# Side-chain changes in a minibinder against odorant-binding protein 19

The starting design was a 63-residue minibinder of two helices, modelled against odorant-binding protein 19 from Mirini.

Target sequence: MYTFNTFFVLTVASYVIAAPPADVPAECLVPKGKEEEVSKCCKLDAISTKEVAAAKECMKLVKDKDAESKGLLPKPEGFDCFDDCVMTKMGFMGADKKIDAAKVNAGAKTSYTGDWAEPGAKMVAKCLAQVSAMKEKEECASGADIYETCIFRESYMNCPEKSWTNSDACKANKERLTKCPKALPYLEKLDLS

Starting design: SKDEEFSKLYQLQIAVEASLKDTRAFLAKSISDGNEDKTIRHAANIEVLEKKQALTMKNMAAL

Predicted starting complex, target first:
Amino acid sequence: MYTFNTFFVLTVASYVIAAPPADVPAECLVPKGKEEEVSKCCKLDAISTKEVAAAKECMKLVKDKDAESKGLLPKPEGFDCFDDCVMTKMGFMGADKKIDAAKVNAGAKTSYTGDWAEPGAKMVAKCLAQVSAMKEKEECASGADIYETCIFRESYMNCPEKSWTNSDACKANKERLTKCPKALPYLEKLDLS
Amino acid sequence: SKDEEFSKLYQLQIAVEASLKDTRAFLAKSISDGNEDKTIRHAANIEVLEKKQALTMKNMAAL
């Protein structure tokens, strides 16, 4: 269970010396230099043109595109967080500003077709269950951020064979994600120095 | 195409957002534990991720 507290720690010179990530096991990191390669293992563009359109609309509602360097995603005007905006424009939110599982499942049937139909249904069900089981809100009171992070991981893990590049690096990355259930498919938070 | 570029940036934004949330949680725990070495590392990682987030959002806004 995570409690979210934000503190500013100001020592620019200290991070120039850069230390290895101490609290993430080495087997859970994307190997250095491989992040761009593993980002291309699954062709995700075919899955979510509707979500991309929603995200573009949400970007138009961000009034100060430079203000969010303080560690929060830019908040679209009228929304709690960016992911609430995206899910709202996709028609996935109920009148109570909570994720509506029936609307999400209905939308999945039109968003995930062909080879994605079965994986799409499976990952949506898993990620709705993850939001339903959450004990604390994160940045989005609805859990939209938890849902989107879950979908990011699960779409990679369940990528259809036709959309998947089965290189040695891509196979190793799936093995990494299996061993490390909280890891992201790429852009590990600790390999950026 | 611009739509393909936006889609890739949006996927990167999702990854950066998730990484920031985890690293901020690690920072808060490190402060609570009094672990100065981890506190410095997590703060440094947050700063790098915030720069990537700002650049990603700027690139998305340009498309």

The binder's first helix lay along helices of the target, with Phe6 against target Val52, Ala55, Lys56 and Met59, Tyr10 hydrogen-bonded to target Glu51, and Ile14 on target Phe152. Salt bridges flanked this stretch, joining binder Asp3 to target Lys56 and binder Lys21 to target Asp145. The second helix mostly met target loops, although its Met57 and Met60 also reached target Met59. All structures and effects on binding described here are computed predictions and may be mistaken.

Each variant was made from the best design up to that point, called the parent.

## Arginine 24 to lysine

Changing arginine 24 to lysine in the first helix left predicted affinity about the same, and the parent was retained. Lysine kept the salt bridge to target Glu139 but lost arginine's packing and backbone hydrogen bond with target Gly71. The binder shifted, bringing its Ala54 against target Glu68, which may have offset the loss.

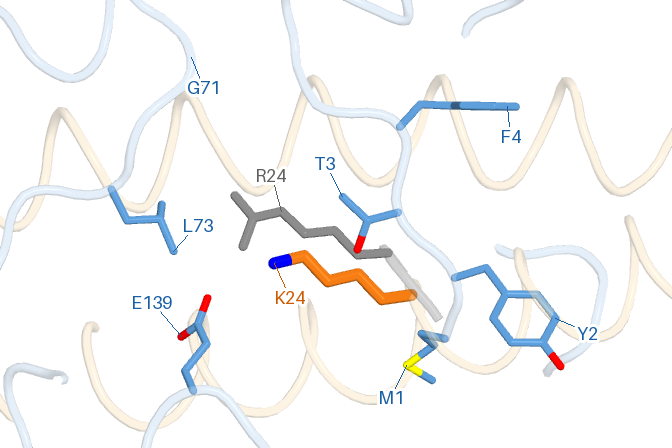
Arginine 24 to lysine, with the old side chain in gray, the new one in orange, and target residues including Gly71 and Glu139 in blue. Each close-up shows one of several predicted models, with close polar atoms joined by dashes; the text goes by what most predictions agree on, which may be fewer bonds.

## Serine 7 to phenylalanine

The change of serine 7 to phenylalanine was predicted to improve binding, and this variant became the parent. From the first helix, serine had only grazed target Val52, whereas the ring rested on target Leu44, Ile47 and Val52, probably burying hydrophobic surface that a small polar residue left exposed. The binder also moved, and its Gln11 gained a hydrogen bond to target Tyr186.

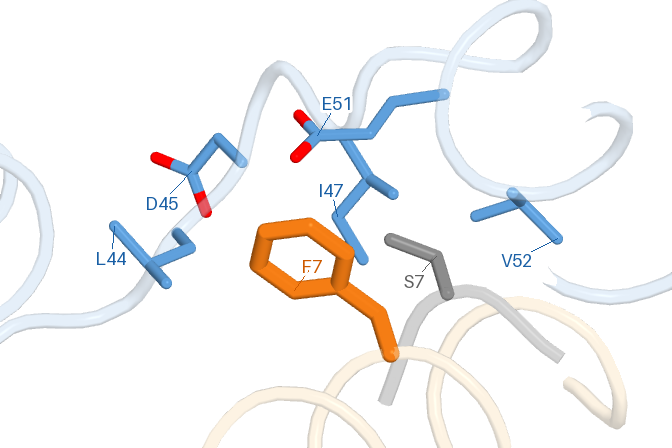
Serine 7 to phenylalanine, beside target Leu44, Ile47 and Val52.

## Methionine 60 to arginine

Predicted affinity was far lower after changing methionine 60 to arginine, near the end of the second helix. Methionine had lain against target Met59 and Phe82. The variant could not be placed reliably on the target, but a charged group would plausibly be costly against that nonpolar pair.

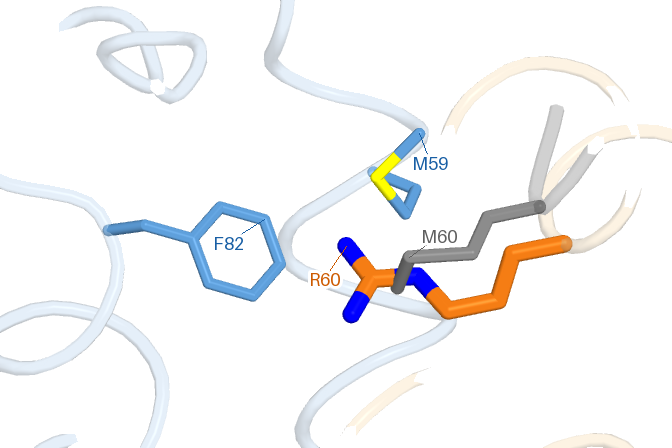
Methionine 60 to arginine, with target Met59 and Phe82.

## Tyrosine 10 to leucine

Converting tyrosine 10 to leucine was predicted to impair binding. Tyrosine had hydrogen-bonded to target Glu51 and extended to target Phe82 and Val86. In a shifted complex, leucine still touched target Glu51 and Ala55 but had neither the hydrogen bond nor the reach, suggesting that hydrophobicity alone was insufficient here.

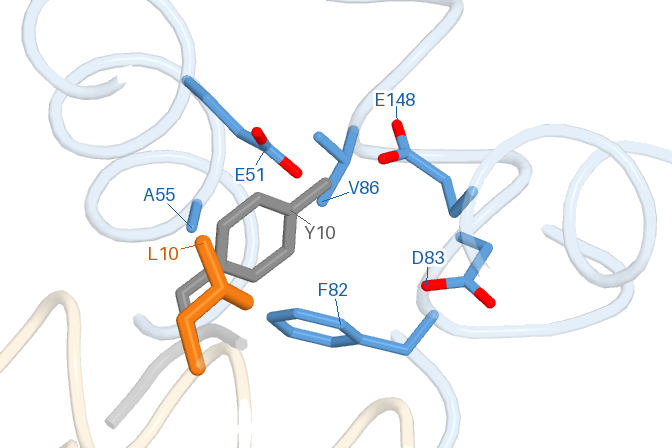
Tyrosine 10 to leucine, among target Glu51, Ala55, Phe82 and Val86.

## Phenylalanine 26 to isoleucine

With phenylalanine 26 changed to isoleucine, predicted binding was essentially unaltered, so the parent stood. Both side chains met target Asp23 from the far end of the first helix, a contact that apparently needed no aromatic ring.

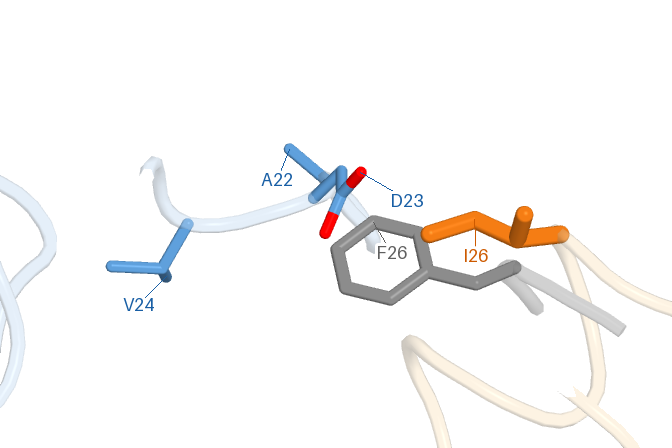
Phenylalanine 26 to isoleucine, near target Ala22, Asp23 and Val24.

## Phenylalanine 6 to leucine and methionine 57 to arginine

A variant combining phenylalanine 6 to leucine with methionine 57 to arginine had much lower predicted affinity. The original residues had converged on target Met59 from separate helices, with Met57 also covering target Pro74 and Phe82. No dependable arrangement emerged for the variant. Either the smaller side chain or the charge on a hydrophobic surface could have been responsible.

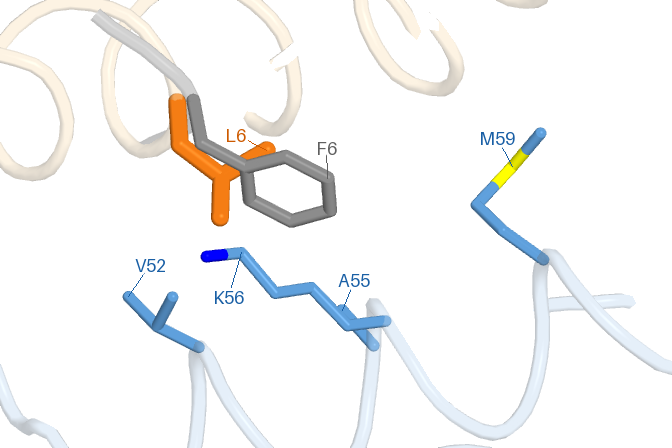
Phenylalanine 6 to leucine, overlaid on the parent's pose, with target Val52, Ala55, Lys56 and Met59.

## Phenylalanine 6 to tryptophan

Changing phenylalanine 6 to tryptophan was predicted to impair binding severely. Phenylalanine had fitted against target Val52, Ala55, Lys56 and Met59. The larger indole may not have fitted this helical surface, although the variant's position was too uncertain to confirm that.

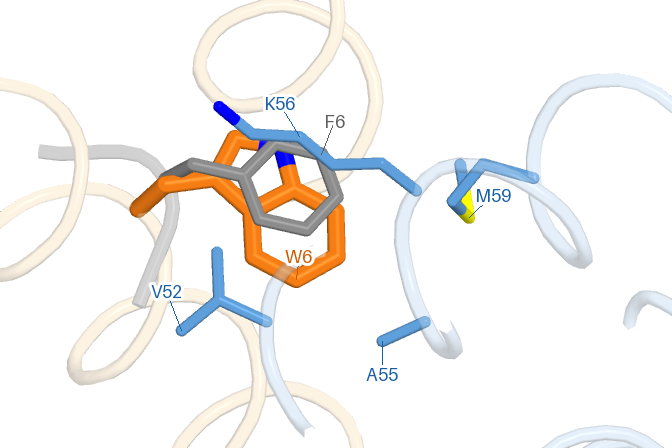
Phenylalanine 6 to tryptophan, beside target Val52, Ala55, Lys56 and Met59.

## Asparagine 45 to tyrosine and alanine 54 to leucine

Together, asparagine 45 to tyrosine and alanine 54 to leucine gave higher predicted affinity, and both second-helix changes were carried forward. Position 45 traded a hydrogen bond to the backbone of target Pro20 for packing against target Ala19 and Pro21, while position 54 moved from target Glu68 to Pro74. Proline rings suit aromatic and aliphatic partners, so either change could have contributed.

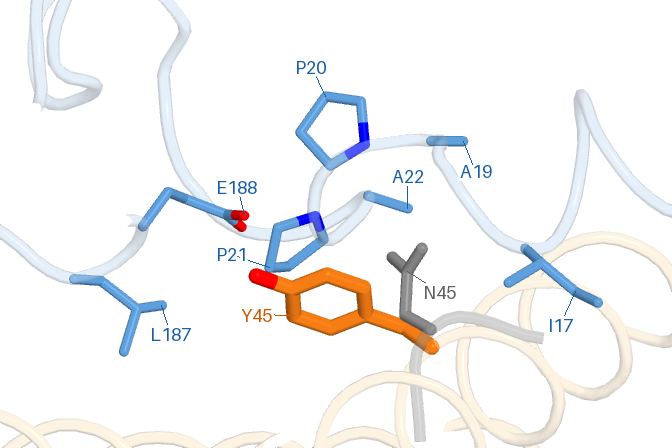
Asparagine 45 to tyrosine, with target Ala19, Pro20 and Pro21.

## Leucine 63 to serine

Predicted affinity fell when leucine 63 was changed to serine at the binder's C terminus. Leucine had only brushed target Lys56, and serine made no lasting contact, so the local difference explained little. Elsewhere, binder Phe6 lost target Met59, and binder Lys21 lost its salt bridge to target Asp145.

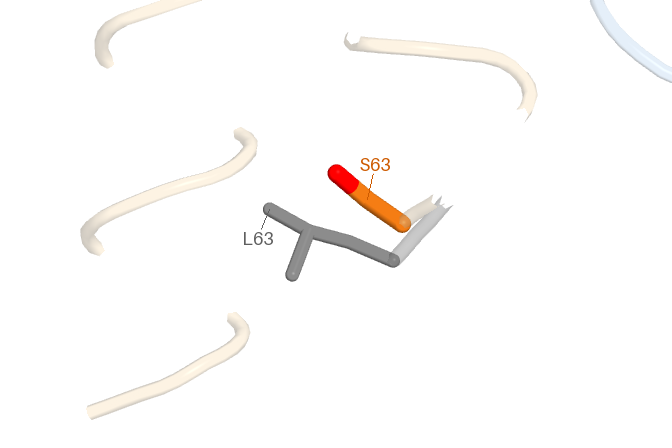
Leucine 63 to serine, with no target residue near enough to show.

## Histidine 42 to asparagine

Changing histidine 42 to asparagine in the second helix raised predicted affinity, making this variant the new parent. Histidine had leaned on target Pro21 and Ala22, whereas asparagine only skimmed target Pro21 and Asp23. The contacts did not explain the gain, though a smaller residue may have left this loop more room.

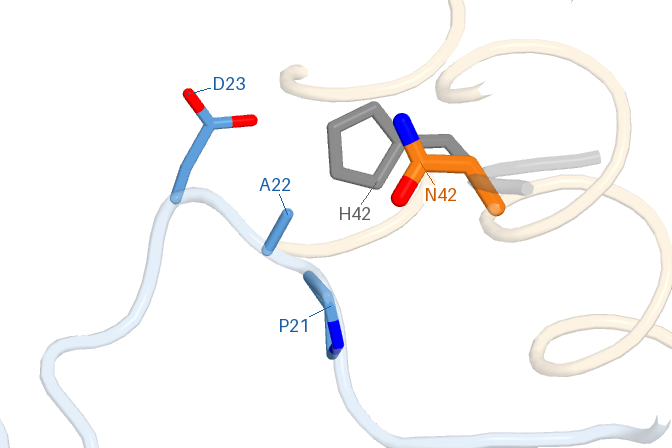
Histidine 42 to asparagine, next to target Pro21, Ala22 and Asp23.

## Glutamate 17 to aspartate and leucine 54 to proline

Pairing glutamate 17 to aspartate with leucine 54 to proline was predicted to impair binding. In the first helix, glutamate had scarcely reached target Leu73, while aspartate contacted target Leu72 and Leu73 and hydrogen-bonded to the latter's backbone. Proline lost leucine's light contact with the same loop and, lacking an amide hydrogen, may have disturbed the second helix. The two effects could not be separated.

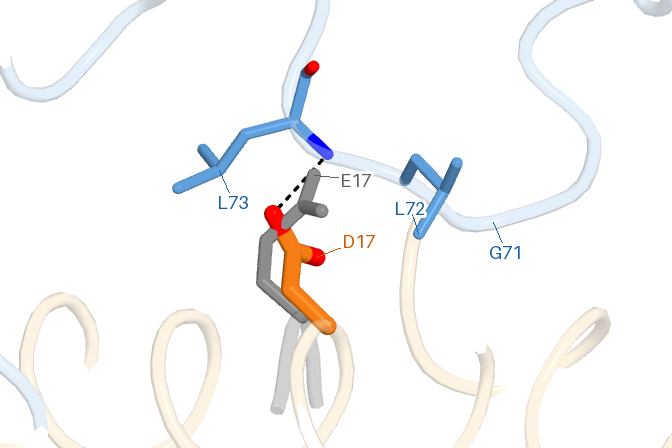
Glutamate 17 to aspartate, with target Gly71, Leu72 and Leu73.

## Isoleucine 14 to aspartate

The change of isoleucine 14 to aspartate lowered predicted affinity sharply. Isoleucine had sat against target Glu148 and Thr149 in the middle of the first helix. The variant gave no trustworthy complex, plausibly because a carboxylate there would have to shed water beside another negative charge.

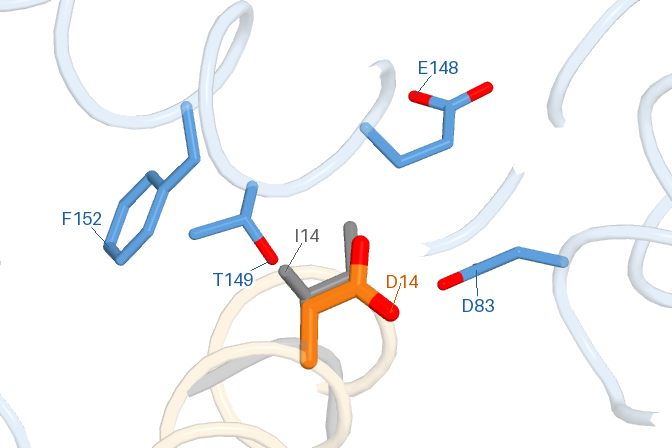
Isoleucine 14 to aspartate, overlaid on the parent's pose, with target Asp83, Glu148, Thr149 and Phe152.

## Asparagine 59 to lysine

Changing asparagine 59 to lysine, late in the second helix, was predicted to impair binding. Neither residue touched the target consistently, so any effect was probably indirect. Farther away, binder Thr23 and Phe26 lost target Pro21, and binder Arg41 lost its hydrogen bond to the backbone of target Pro20.

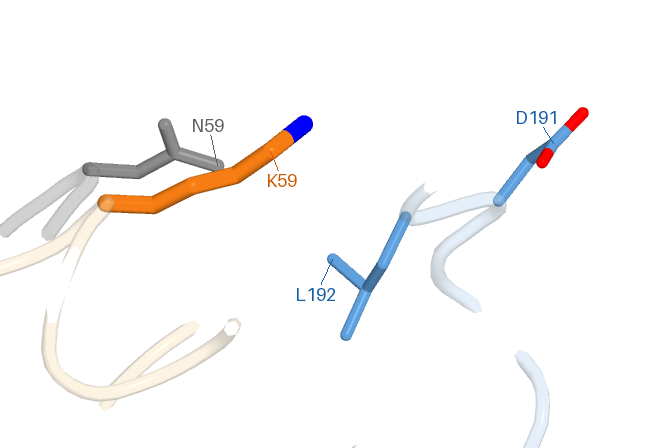
Asparagine 59 to lysine, with target Asp191 and Leu192.

## Alanine 44 to tyrosine and leucine 54 to valine

Predicted affinity was lower for the second-helix combination of alanine 44 to tyrosine and leucine 54 to valine. Tyrosine reached target Val16 where alanine had grazed target Ala18, and valine met target Ala67 in place of leucine's light loop contacts. Binder Phe7 meanwhile lost target Ile47, and binder Lys8 lost target Leu44. Those losses may have outweighed the gains, but neither change could be singled out.

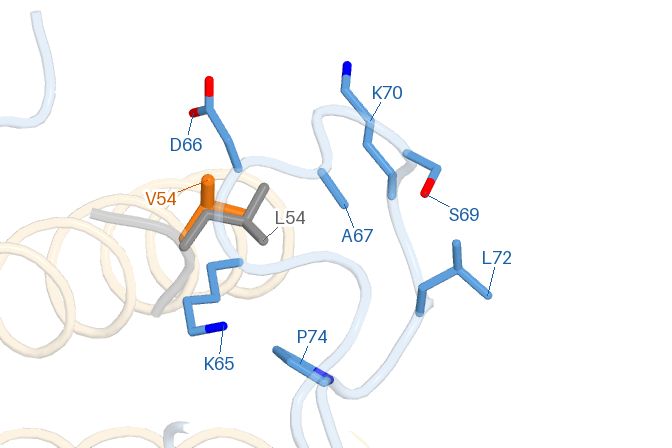
Leucine 54 to valine, near target Ala67, Lys70, Leu72 and Pro74.

## Glutamate 17 to asparagine

On its own, glutamate 17 to asparagine reduced predicted affinity. A marginal contact with target Leu73 gave way to an equally faint one with target Phe79. Binder Gln53 also lost target Leu73, and binder Arg24 came close to target Lys75, so the cost may have involved repulsion between those positive charges.

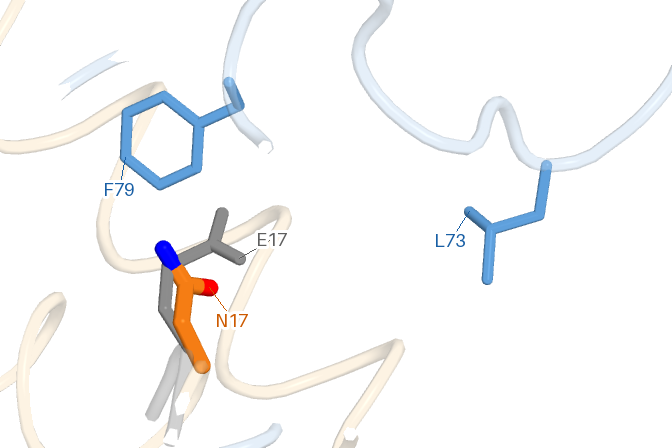
Glutamate 17 to asparagine, with target Leu73 and Phe79.

## Glutamate 50 to tryptophan

A large drop in predicted affinity followed the change of glutamate 50 to tryptophan in the second helix. Glutamate had just reached target Gly71, whereas tryptophan lay against target Pro74. The binder shifted, and its Thr23 and Phe26 lost target Pro21, suggesting that the bulky ring was accommodated at the expense of other contacts.

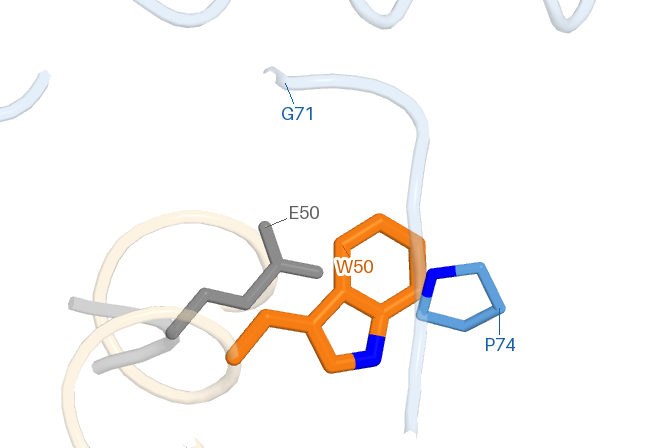
Glutamate 50 to tryptophan, beside target Gly71 and Pro74.

## Glutamine 13 to leucine and asparagine 59 to lysine

Combining glutamine 13 to leucine with asparagine 59 to lysine left predicted affinity roughly level, and the parent was kept. Glutamine had no stable partner, but leucine reached from the first helix to target Phe82, while position 59 again made no persistent contact. Because the lysine alone had been unfavorable, the new hydrophobic contact may have compensated for it.

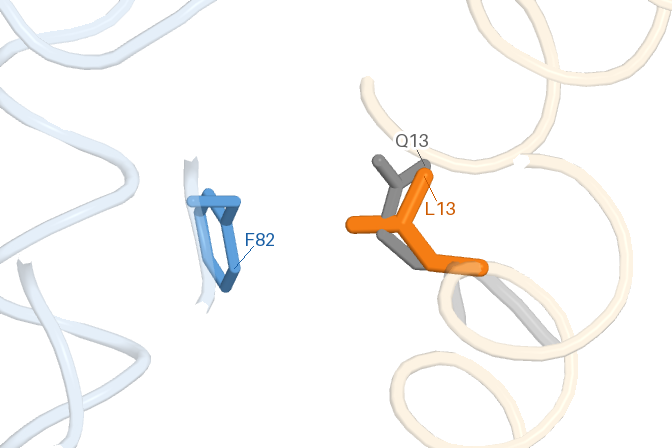
Glutamine 13 to leucine, with target Phe82.

## The resulting design and the target's preferences

The best design carried serine 7 to phenylalanine, histidine 42 to asparagine, asparagine 45 to tyrosine and alanine 54 to leucine. Its predicted affinity was far higher than that of the starting design, and its interface was modelled with confidence.

Final design: SKDEEFFKLYQLQIAVEASLKDTRAFLAKSISDGNEDKTIRNAAYIEVLEKKQLLTMKNMAAL

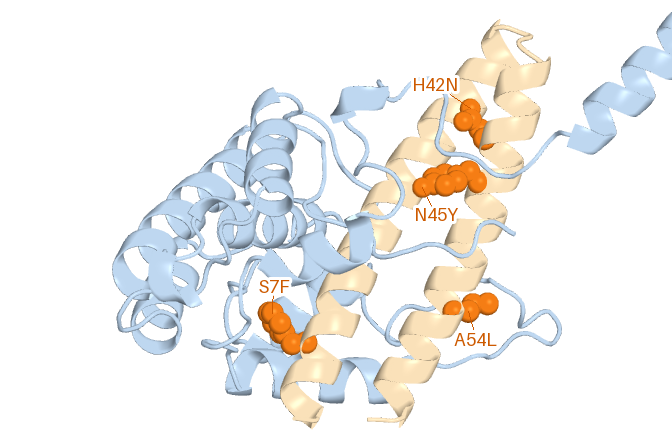
The whole final complex, with the target in pale blue, the binder in pale orange, and side chains that differ from the start as orange spheres.

The predictions favored a largely hydrophobic face on the first helix: phenylalanine at position 6 against target Val52 and Ala55, phenylalanine at 7 over target Leu44 and Ile47, tyrosine at 10 spanning target Glu51 and Phe82, and isoleucine at 14 against target Glu148 and Thr149. Salt bridges from binder Asp3 and Lys21 bordered this face, although neither position was varied. On the second helix, methionines at 57 and 60 covered target Met59 and Phe82. Binder Tyr45 and Leu54 were favored as a pair, with the tyrosine lying between the target's Ala19–Pro21 loop and its Leu190 and Leu192, and asparagine was preferred to histidine at 42.

The predictions argued most strongly against aspartate at binder position 14, arginine at 60, tryptophan at 6 or 50, and leucine at 6 combined with arginine at 57. Conservative changes at 24 and 26 were tolerated. Overall, they favored covering the target's nonpolar patches with side chains of matching size, while keeping charge and excess bulk out of surfaces that already fitted closely.